The target is a DUF1836 domain-containing protein from a Bacillota bacterium.

Target sequence: MNEKYLPGTVIEDSDENGIAFSMFEKMAAVTGGLNLSQICSITGLEPSTIQNWVKRGWVSRPNGKKYNAVQLARILIINMLRNTMQLEKIALLLEYVNGKVDDLSDDIIDETELYNLLCASLQALRQCHGISAQIIQKVTEEQLQKYQEPFPGAAVRLRKALVIMMLAYASGLIRLQAEELLSGLLA

Starting minibinder sequence: DEDKEERRRRRKRSSRIFLKLLKEVVEEIEEKLEDDDEDDDDSEEVKEVMQEIKKFMDKIEKKMQ

Here is the predicted structure of the unmutated complex.
């Protein structure tokens, strides 16, 4: 949890709270979107990886070779989780939240808001002394206090999905701690 | 310590990548403002975003010093 990068990116978020996803949102809004090279620069991903996710239907097709902020947020969420969850399972989880990638009619949350909520939850988790399912459930409940569901049941679905995402990401953090301890022994 | 030096080098490389990205976006915005000669509310919002981007570029450059 001492990672200094904005989650899902290779862009360092040193000590400053000013480099949040909102900057990428503003950039995408005023330029009509970000091109594939820019997405790769943000994520550290190869172009073929992102193009494959689009081909598989996990990310919607770019418009005129430009990705909007919602598409970027989805790419970042997938990139955060793919070290600890299979891509197909990540796609199912996102479908549970917002339905199919090309159908916005049943969305319970804008995926840019989902990404920001996940980032806020991770920052709150970083302030806790330890990682457990109970801590993660409490953190996600606190972060969802301001969420206004568009229809009944949406908040419950969102909370369940967010807990799963947090647990999956946290399992990777625990594994990294074990690797760091091992590295210290071998030094 | 090599670990601290490695982290410092990664931070500087990340900052350079981000600065390049921000410069590309500012250039694209400037081209749009030149081609779109409409003086409306949308143009003022775009200029405000560009100013915010330039502020972040200045902050990043200061930290790299």
């Amino acid at each position: 949890m001492n990672e200094k990068y904005l989650p899902g990116t290779v862009i360092e978020d040193s000590d400053e709270n000013g480099i949040a996803f909102s900057m990428f949102e503003k950039m995408a809004a005023v330029t009509g979107g970000l091109n594939l090279s820019q997405i790769c620069s943000i994520t550290g991903l190869e172009p073929s990886t992102i193009q494959n996710w689009v081909k598989r239907g996990w990310v919607s097709r770019p418009n005129g070779k430009k990705y909007n902020a919602v598409q970027l947020a989805r790419i970042l969420i997938i990139n955060m989780l793919r070290n600890t969850m299979q891509l197909e399972k990540i796609a199912l989880l996102l479908e549970y939240v917002n339905g199919k990638v090309d159908d916005l009619s049943d969305d319970i949350i804008d995926e840019t808001e989902l990404y920001n909520l996940l980032c806020a939850s991770l920052q709150a988790l970083r302030q806790c002394h330890g990682i457990s399912a109970q801590i993660i459930q409490k953190v996600t409940e606190e972060q969802l206090q301001k969420y206004q569901e568009p229809f009944p049941g949406a908040a419950v679905r969102l909370r369940k999905a967010l807990v799963i995402m947090m647990l999956a990401y946290a399992s990777g953090l625990i594994r990294l701690q074990a690797e760091e301890l091992l590295s210290g022994l071998l030094a | 310590d090599e670990d601290k030096e490695e982290r410092r080098r990664r931070r500087k490389r990340s900052s350079r990548i981000f600065l390049k990205l921000l410069k590309e976006v500012v250039e694209e915005i400037e081209e749009k403002l030149e081609d779109d000669d409409e003086d409306d509310d949308d143009s003022e919002e775009v200029k405000e975003v560009m100013q915010e981007i330039k502020k972040f570029m200045d902050k990043i450059e200061k930290k790299m010093q």

Every structure here is predicted, and every verdict on binding is inferred from those structures rather than measured.

Binder Glu24 grazes target Gln38, while binder Glu28 rests on target Thr31 and forms a salt bridge with Lys66. What follows from Glu24→Thr together with Glu28→Lys?

The mutant ranks far lower than the starting design, which remains the running best. Thr24 still grazes Gln38, but Lys28 has no salt bridge and hardly reaches Thr31. Reversing a charge beside the target's lysine is a likely cause, though the two replacements are not tested separately.

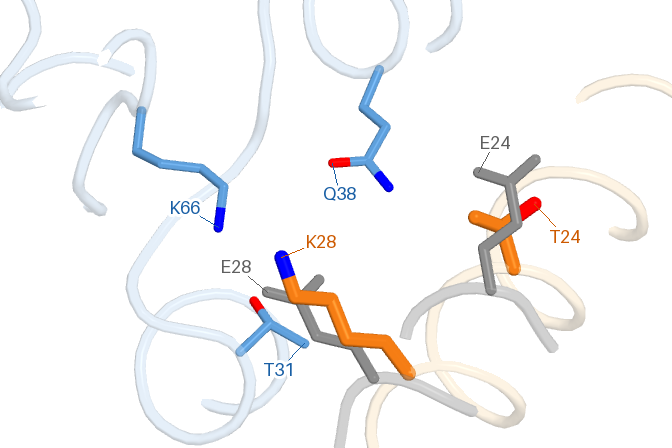
Glu24→Thr and Glu28→Lys near target Thr31, Gln38 and Lys66, with old side chains in gray, new ones in orange and target residues in blue. These views use one predicted model apiece and draw its polar contacts as dashes; the description keeps to bonds found in a majority of the models.

Val25, in the binder's first helix, lies against target Met27. How does Val25→Phe fare?

It is predicted to be neutral and is not kept. The ring retains Met27 and extends to target Thr31, Leu34 and Gln38. There appears to be room for it, but the wider contact brings no evident advantage.

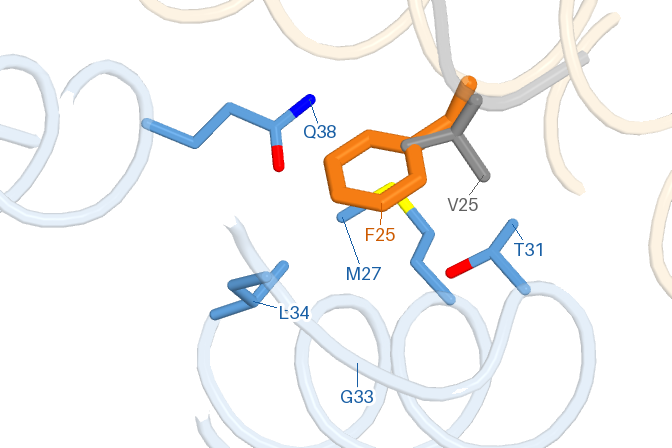
Val25→Phe beside target Met27, Thr31, Leu34 and Gln38.

Binder Arg11 makes a salt bridge with target Glu12 but sits near the target's positive Lys4. In the second helix, binder Phe56 covers target Gly18, Ile19 and Met23. What do Arg11→His and Phe56→Arg do?

The modelled interface improves, and this mutant becomes the running best. His11 hydrogen-bonds to target Glu12 and Glu16, while Arg56 bonds to the backbone of target Asp15 and Glu16 and touches Asn17. Binder Glu24 also gains a hydrogen bond to target Gln38. Less repulsion from Lys4 and new polar contacts along this acidic stretch may both help, so neither replacement can take sole credit.

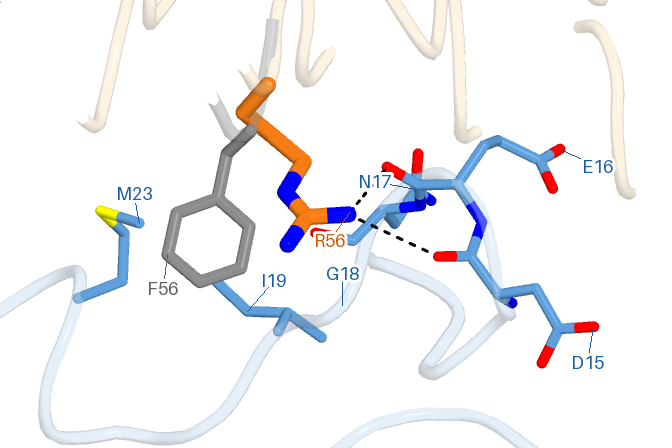
Phe56→Arg with target Asp15 through Ile19 and Met23.

Binder Arg10 only brushes target Tyr5 and Glu12, as binder Ser15 does target Glu16 and Asn17. Where does a mutant with Arg10→Ile and Ser15→Ala rank?

It comes out about level with the running best and is set aside. Ile10 settles against Tyr5, and Ala15 has no lasting contact with the target. The original contacts are faint, which may be why exchanging them matters little.

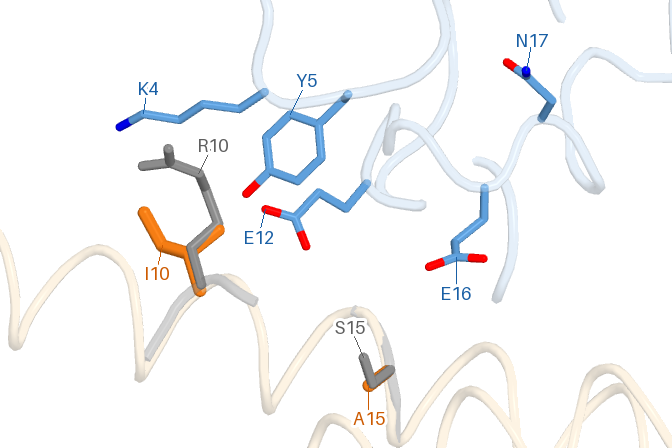
Arg10→Ile and Ser15→Ala near target Tyr5, Glu12, Glu16 and Asn17.

Binder Leu21 nestles among target Phe24, Met27, Gln38 and Ile42. Binder Glu52 touches target Met23 and forms a salt bridge with Lys26. What is the effect of Leu21→Trp with Glu52→Ser?

The pair is predicted to be deleterious and is dropped. Trp21 keeps the leucine's partners and adds target Leu34, but Ser52 makes no steady contact, and binder Val49 also loses touch with Lys26. The lost salt bridge, the bulk of tryptophan or both could be responsible.

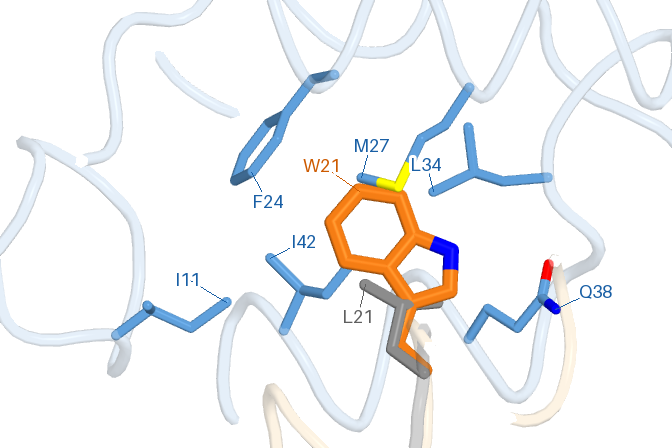
Leu21→Trp among target Phe24, Met27, Leu34, Gln38 and Ile42.

Binder Phe18 contacts target Ile11, Asn17 and Phe24, and one turn along, binder Leu21 meets target Phe24, Met27, Gln38 and Ile42. What happens with Phe18→Trp and Leu21→Arg?

The modelled interface deteriorates sharply, so the running best stands. Neither new residue can be placed on the target with confidence, leaving no contacts to interpret. A charge in a largely hydrophobic patch is a plausible problem, although the larger ring at position 18 may contribute.

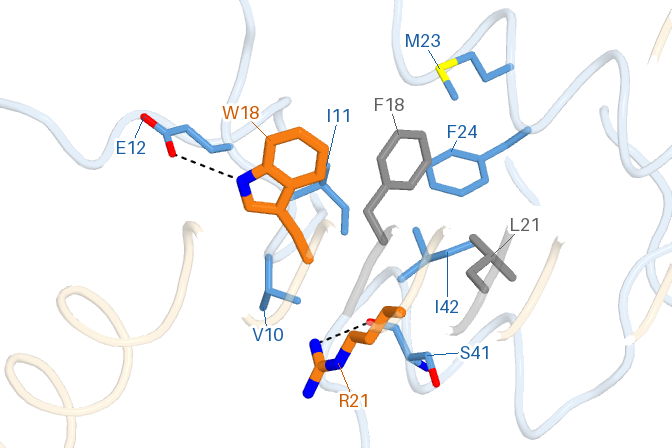
Phe18→Trp and Leu21→Arg with target Ile11, Met23, Phe24 and Ile42.

Binder Leu21 thus remains against target Phe24, Met27, Gln38 and Ile42. How does Leu21→Phe alone compare?

The ranking hardly moves, and leucine stays. Phe21 holds the same partners and reaches target Leu34, while the hydrogen bond to Gln38 passes from binder Glu24 to Glu28. The patch seems to accept a somewhat larger hydrophobic group without rewarding it.

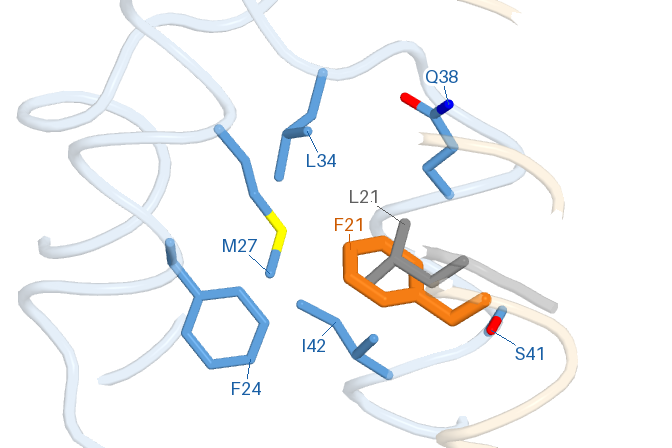
Leu21→Phe among target Phe24, Met27, Leu34, Gln38 and Ile42.

Binder Ser14 hydrogen-bonds to the backbone of a target loop at Val10 and Glu12. What comes of Ser14→Arg?

This replacement is predicted to be neutral and is not adopted. Arg14 leans on Val10 without the serine's hydrogen bonds, and binder Leu21 loses contact with target Phe24 and Met27. The contacts do not explain why these losses cost so little.

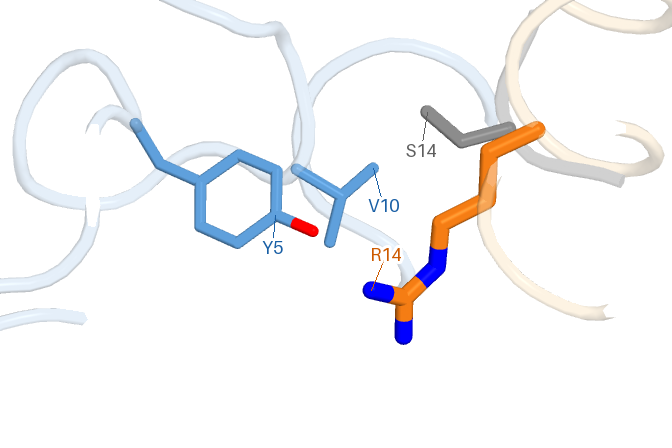
Ser14→Arg near target Tyr5 and Val10, with the old binder overlaid on the new pose.

Leu22, in the binder's first helix, rests on target Met27. What does Leu22→Trp do?

The mutant ranks about the same, leaving the running best unchanged. Trp22 only skims Met27. Elsewhere, binder Glu6 gains a salt bridge with target Lys4, while binder Ser14 loses its bond to target Val10 and binder Glu52 leaves target Met23. Gains and losses may roughly cancel.

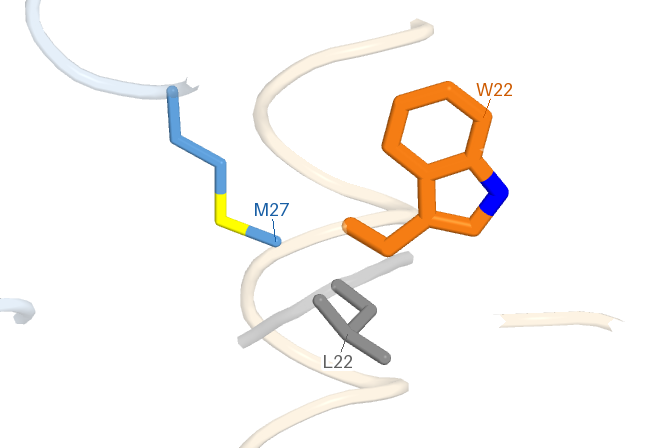
Leu22→Trp beside target Met27.

With binder Leu22 still on target Met27, what does Leu22→Tyr do?

It is predicted to be beneficial and joins His11 and Arg56 in the running best. Tyr22 lies against both Met23 and Met27 of the target. Binder Arg10, Arg13 and Phe18 gain contacts with target Lys4, Val10 and Ala20, respectively, though binder Ser14 loses its bond to Val10. Aromatic rings pair well with methionine, but since tryptophan brings no gain, the particular size and shape of tyrosine probably matter.

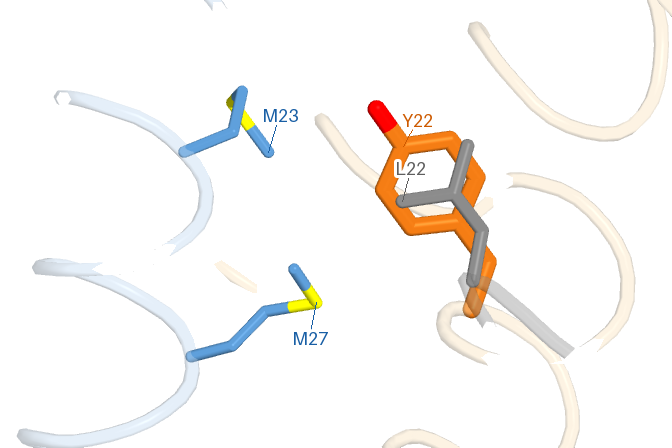
Leu22→Tyr beside target Met23 and Met27.

Val46, in the binder's second helix, touches target Val30. How does the interface respond to Val46→His?

The modelled interface is about as good as before, and valine is retained. His46 keeps the contact and hydrogen-bonds to the backbone of Val30, as does binder Lys32, but binder Val25 loses target Thr31. The new bonds may do little more than replace bonds to water.

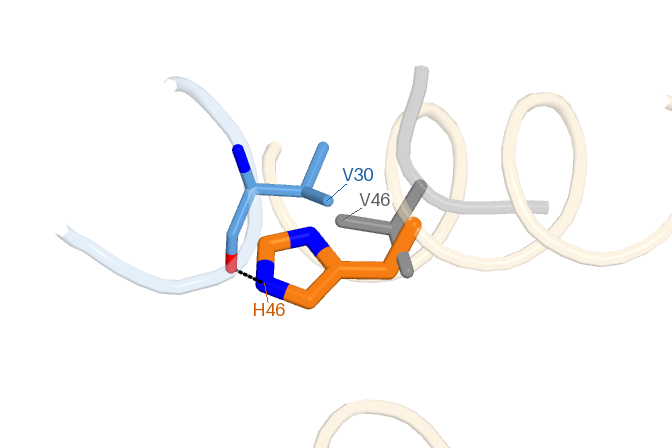
Val46→His next to target Val30.

In the running best, which now carries Tyr22, binder Ser14 bonds only to the backbone of target Glu12. How does Ser14→Arg fare in this setting?

Here it ranks lower and is discarded. Arg14 gains a hydrogen bond to target Tyr5 and a salt bridge with Glu12, but the binder shifts, and its Arg10 loses target Lys4 and Tyr5. Because the same replacement is neutral in the Leu22 design, the cost seems to depend on the surrounding sequence and the resulting pose.

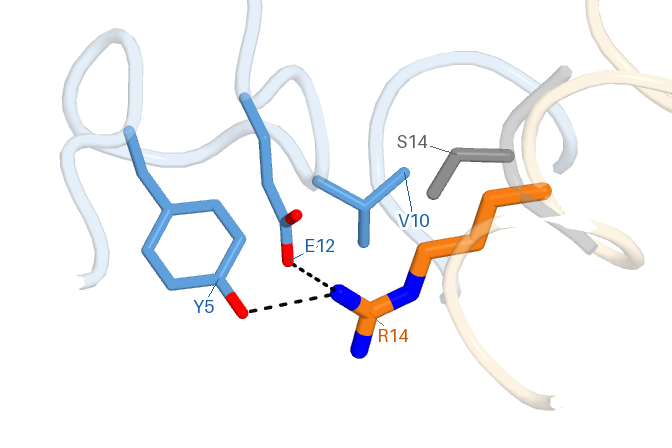
Ser14→Arg near target Tyr5, Val10 and Glu12, with the old binder overlaid on the new pose.

Binder Lys32 hydrogen-bonds to the backbone of target Thr31, close to the target's positive Lys66, and binder Val46 touches target Val30. What results from Lys32→Arg with Val46→His?

The modelled interface deteriorates, and neither replacement is kept. Arg32 preserves the hydrogen bond and presses against Thr31, still near Lys66, while His46 again bonds to the Val30 backbone. Binder Arg13 and Val25 lose target Val10 and Thr31, respectively. As His46 alone is neutral, the cause presumably lies in Arg32 or in the combination.

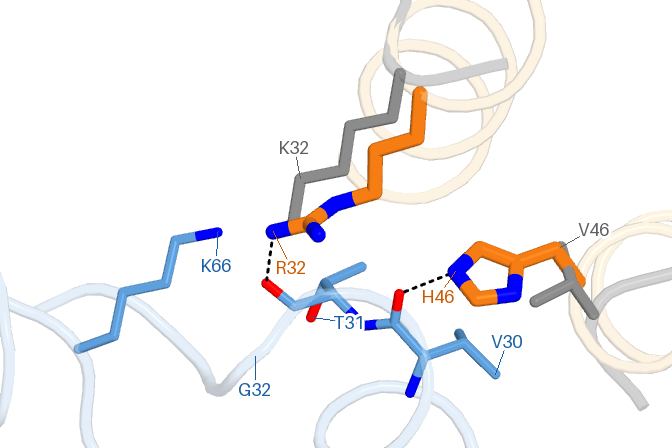
Lys32→Arg and Val46→His near target Val30, Thr31 and Lys66.

Binder Glu44 has no stable target contact, whereas binder Lys32 holds the backbone of target Thr31. What if Lys32→Arg is paired with Glu44→Ala?

This pair is predicted to be neutral and is not carried forward. Arg32 behaves as in the previous mutant, Ala44 has no lasting partner on the target, and binder Lys59 gains a salt bridge with target Glu16. Arginine therefore looks tolerable, suggesting that the previous setback arises from pairing it with His46, unless Ala44 masks a cost here.

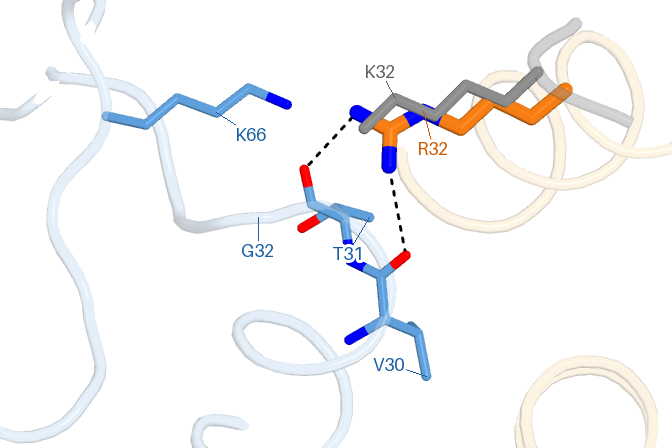
Lys32→Arg near target Val30, Thr31 and Lys66.

Binder Ile17 sits against target Ile11 and Ser41, and binder Lys32 still bonds to target Thr31. Where do Ile17→Phe and Lys32→Thr leave the design?

The mutant ranks far lower and is rejected. Phe17 adds target Phe24 and Ile42 to its partners, but Thr32 has no steady contact, and binder Arg13 and Val25 again lose target Val10 and Thr31. Threonine is probably too short to make the backbone bond, and the ring may crowd its neighbours, but the two effects cannot be separated.

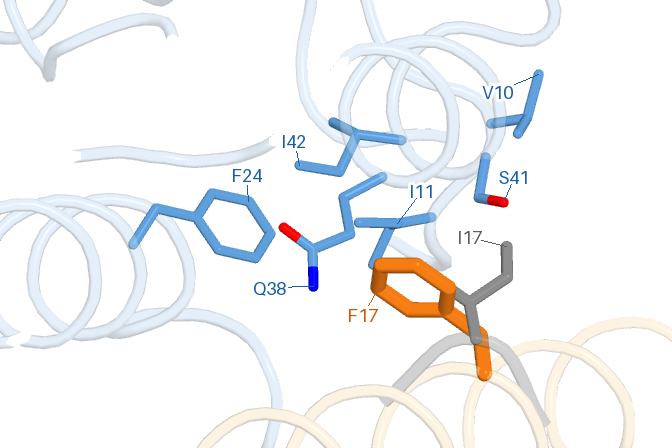
Ile17→Phe among target Ile11, Phe24, Ser41 and Ile42.

The best design overall carries Arg11→His, Leu22→Tyr and Phe56→Arg. It ranks far higher than the start, and its interface is predicted with confidence.

Final sequence: DEDKEERRRRHKRSSRIFLKLYKEVVEEIEEKLEDDDEDDDDSEEVKEVMQEIKKRMDKIEKKMQ

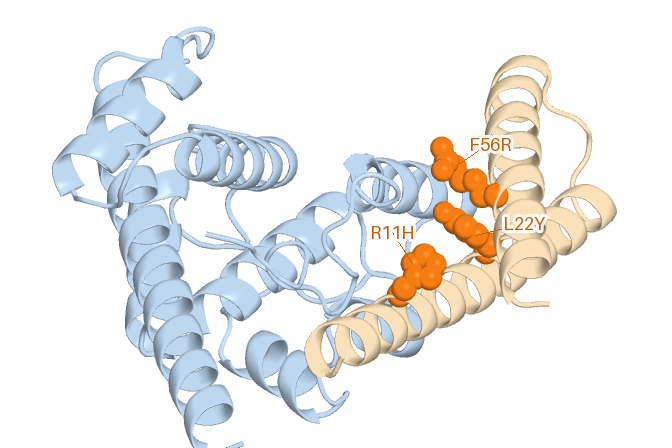
The final complex, with the target in pale blue, the binder in pale orange and the side chains that differ from the start as orange spheres.

Against this target, the predictions favor a hydrophobic face on the first helix. Binder Ile17, Phe18, Leu21 and Val25 together cover target Ile11, Phe24, Met27 and Ile42, while Tyr22 spans target Met23 and Met27 and is the only replacement to improve the ranking alone. Aliphatic side chains at binder positions 29, 46 and 49 surround target Val30.

Around that face, the favored contacts are polar. Binder Glu28, Glu52 and Lys63 pair with target Lys66, Lys26 and Glu16, respectively. Hydrogen bonds link binder His11 and Ser14 to target Glu12, binder Glu24 to target Gln38, and the long binder Lys32 to the backbone of target Thr31. Binder Arg56 is favored in company with His11, but it ends up against target Ile19 and Met23, so its earlier backbone bonds may not be essential.

The predictions argue against arginine at binder position 14 once Tyr22 is present. Less certainly, because these replacements come in pairs, they disfavor positive charge at 21 or 28, short side chains at 32 or 52, and Arg32 alongside His46. Larger rings at 17, 21 or 25 touch more of the target, yet no mutant carrying one ranks higher.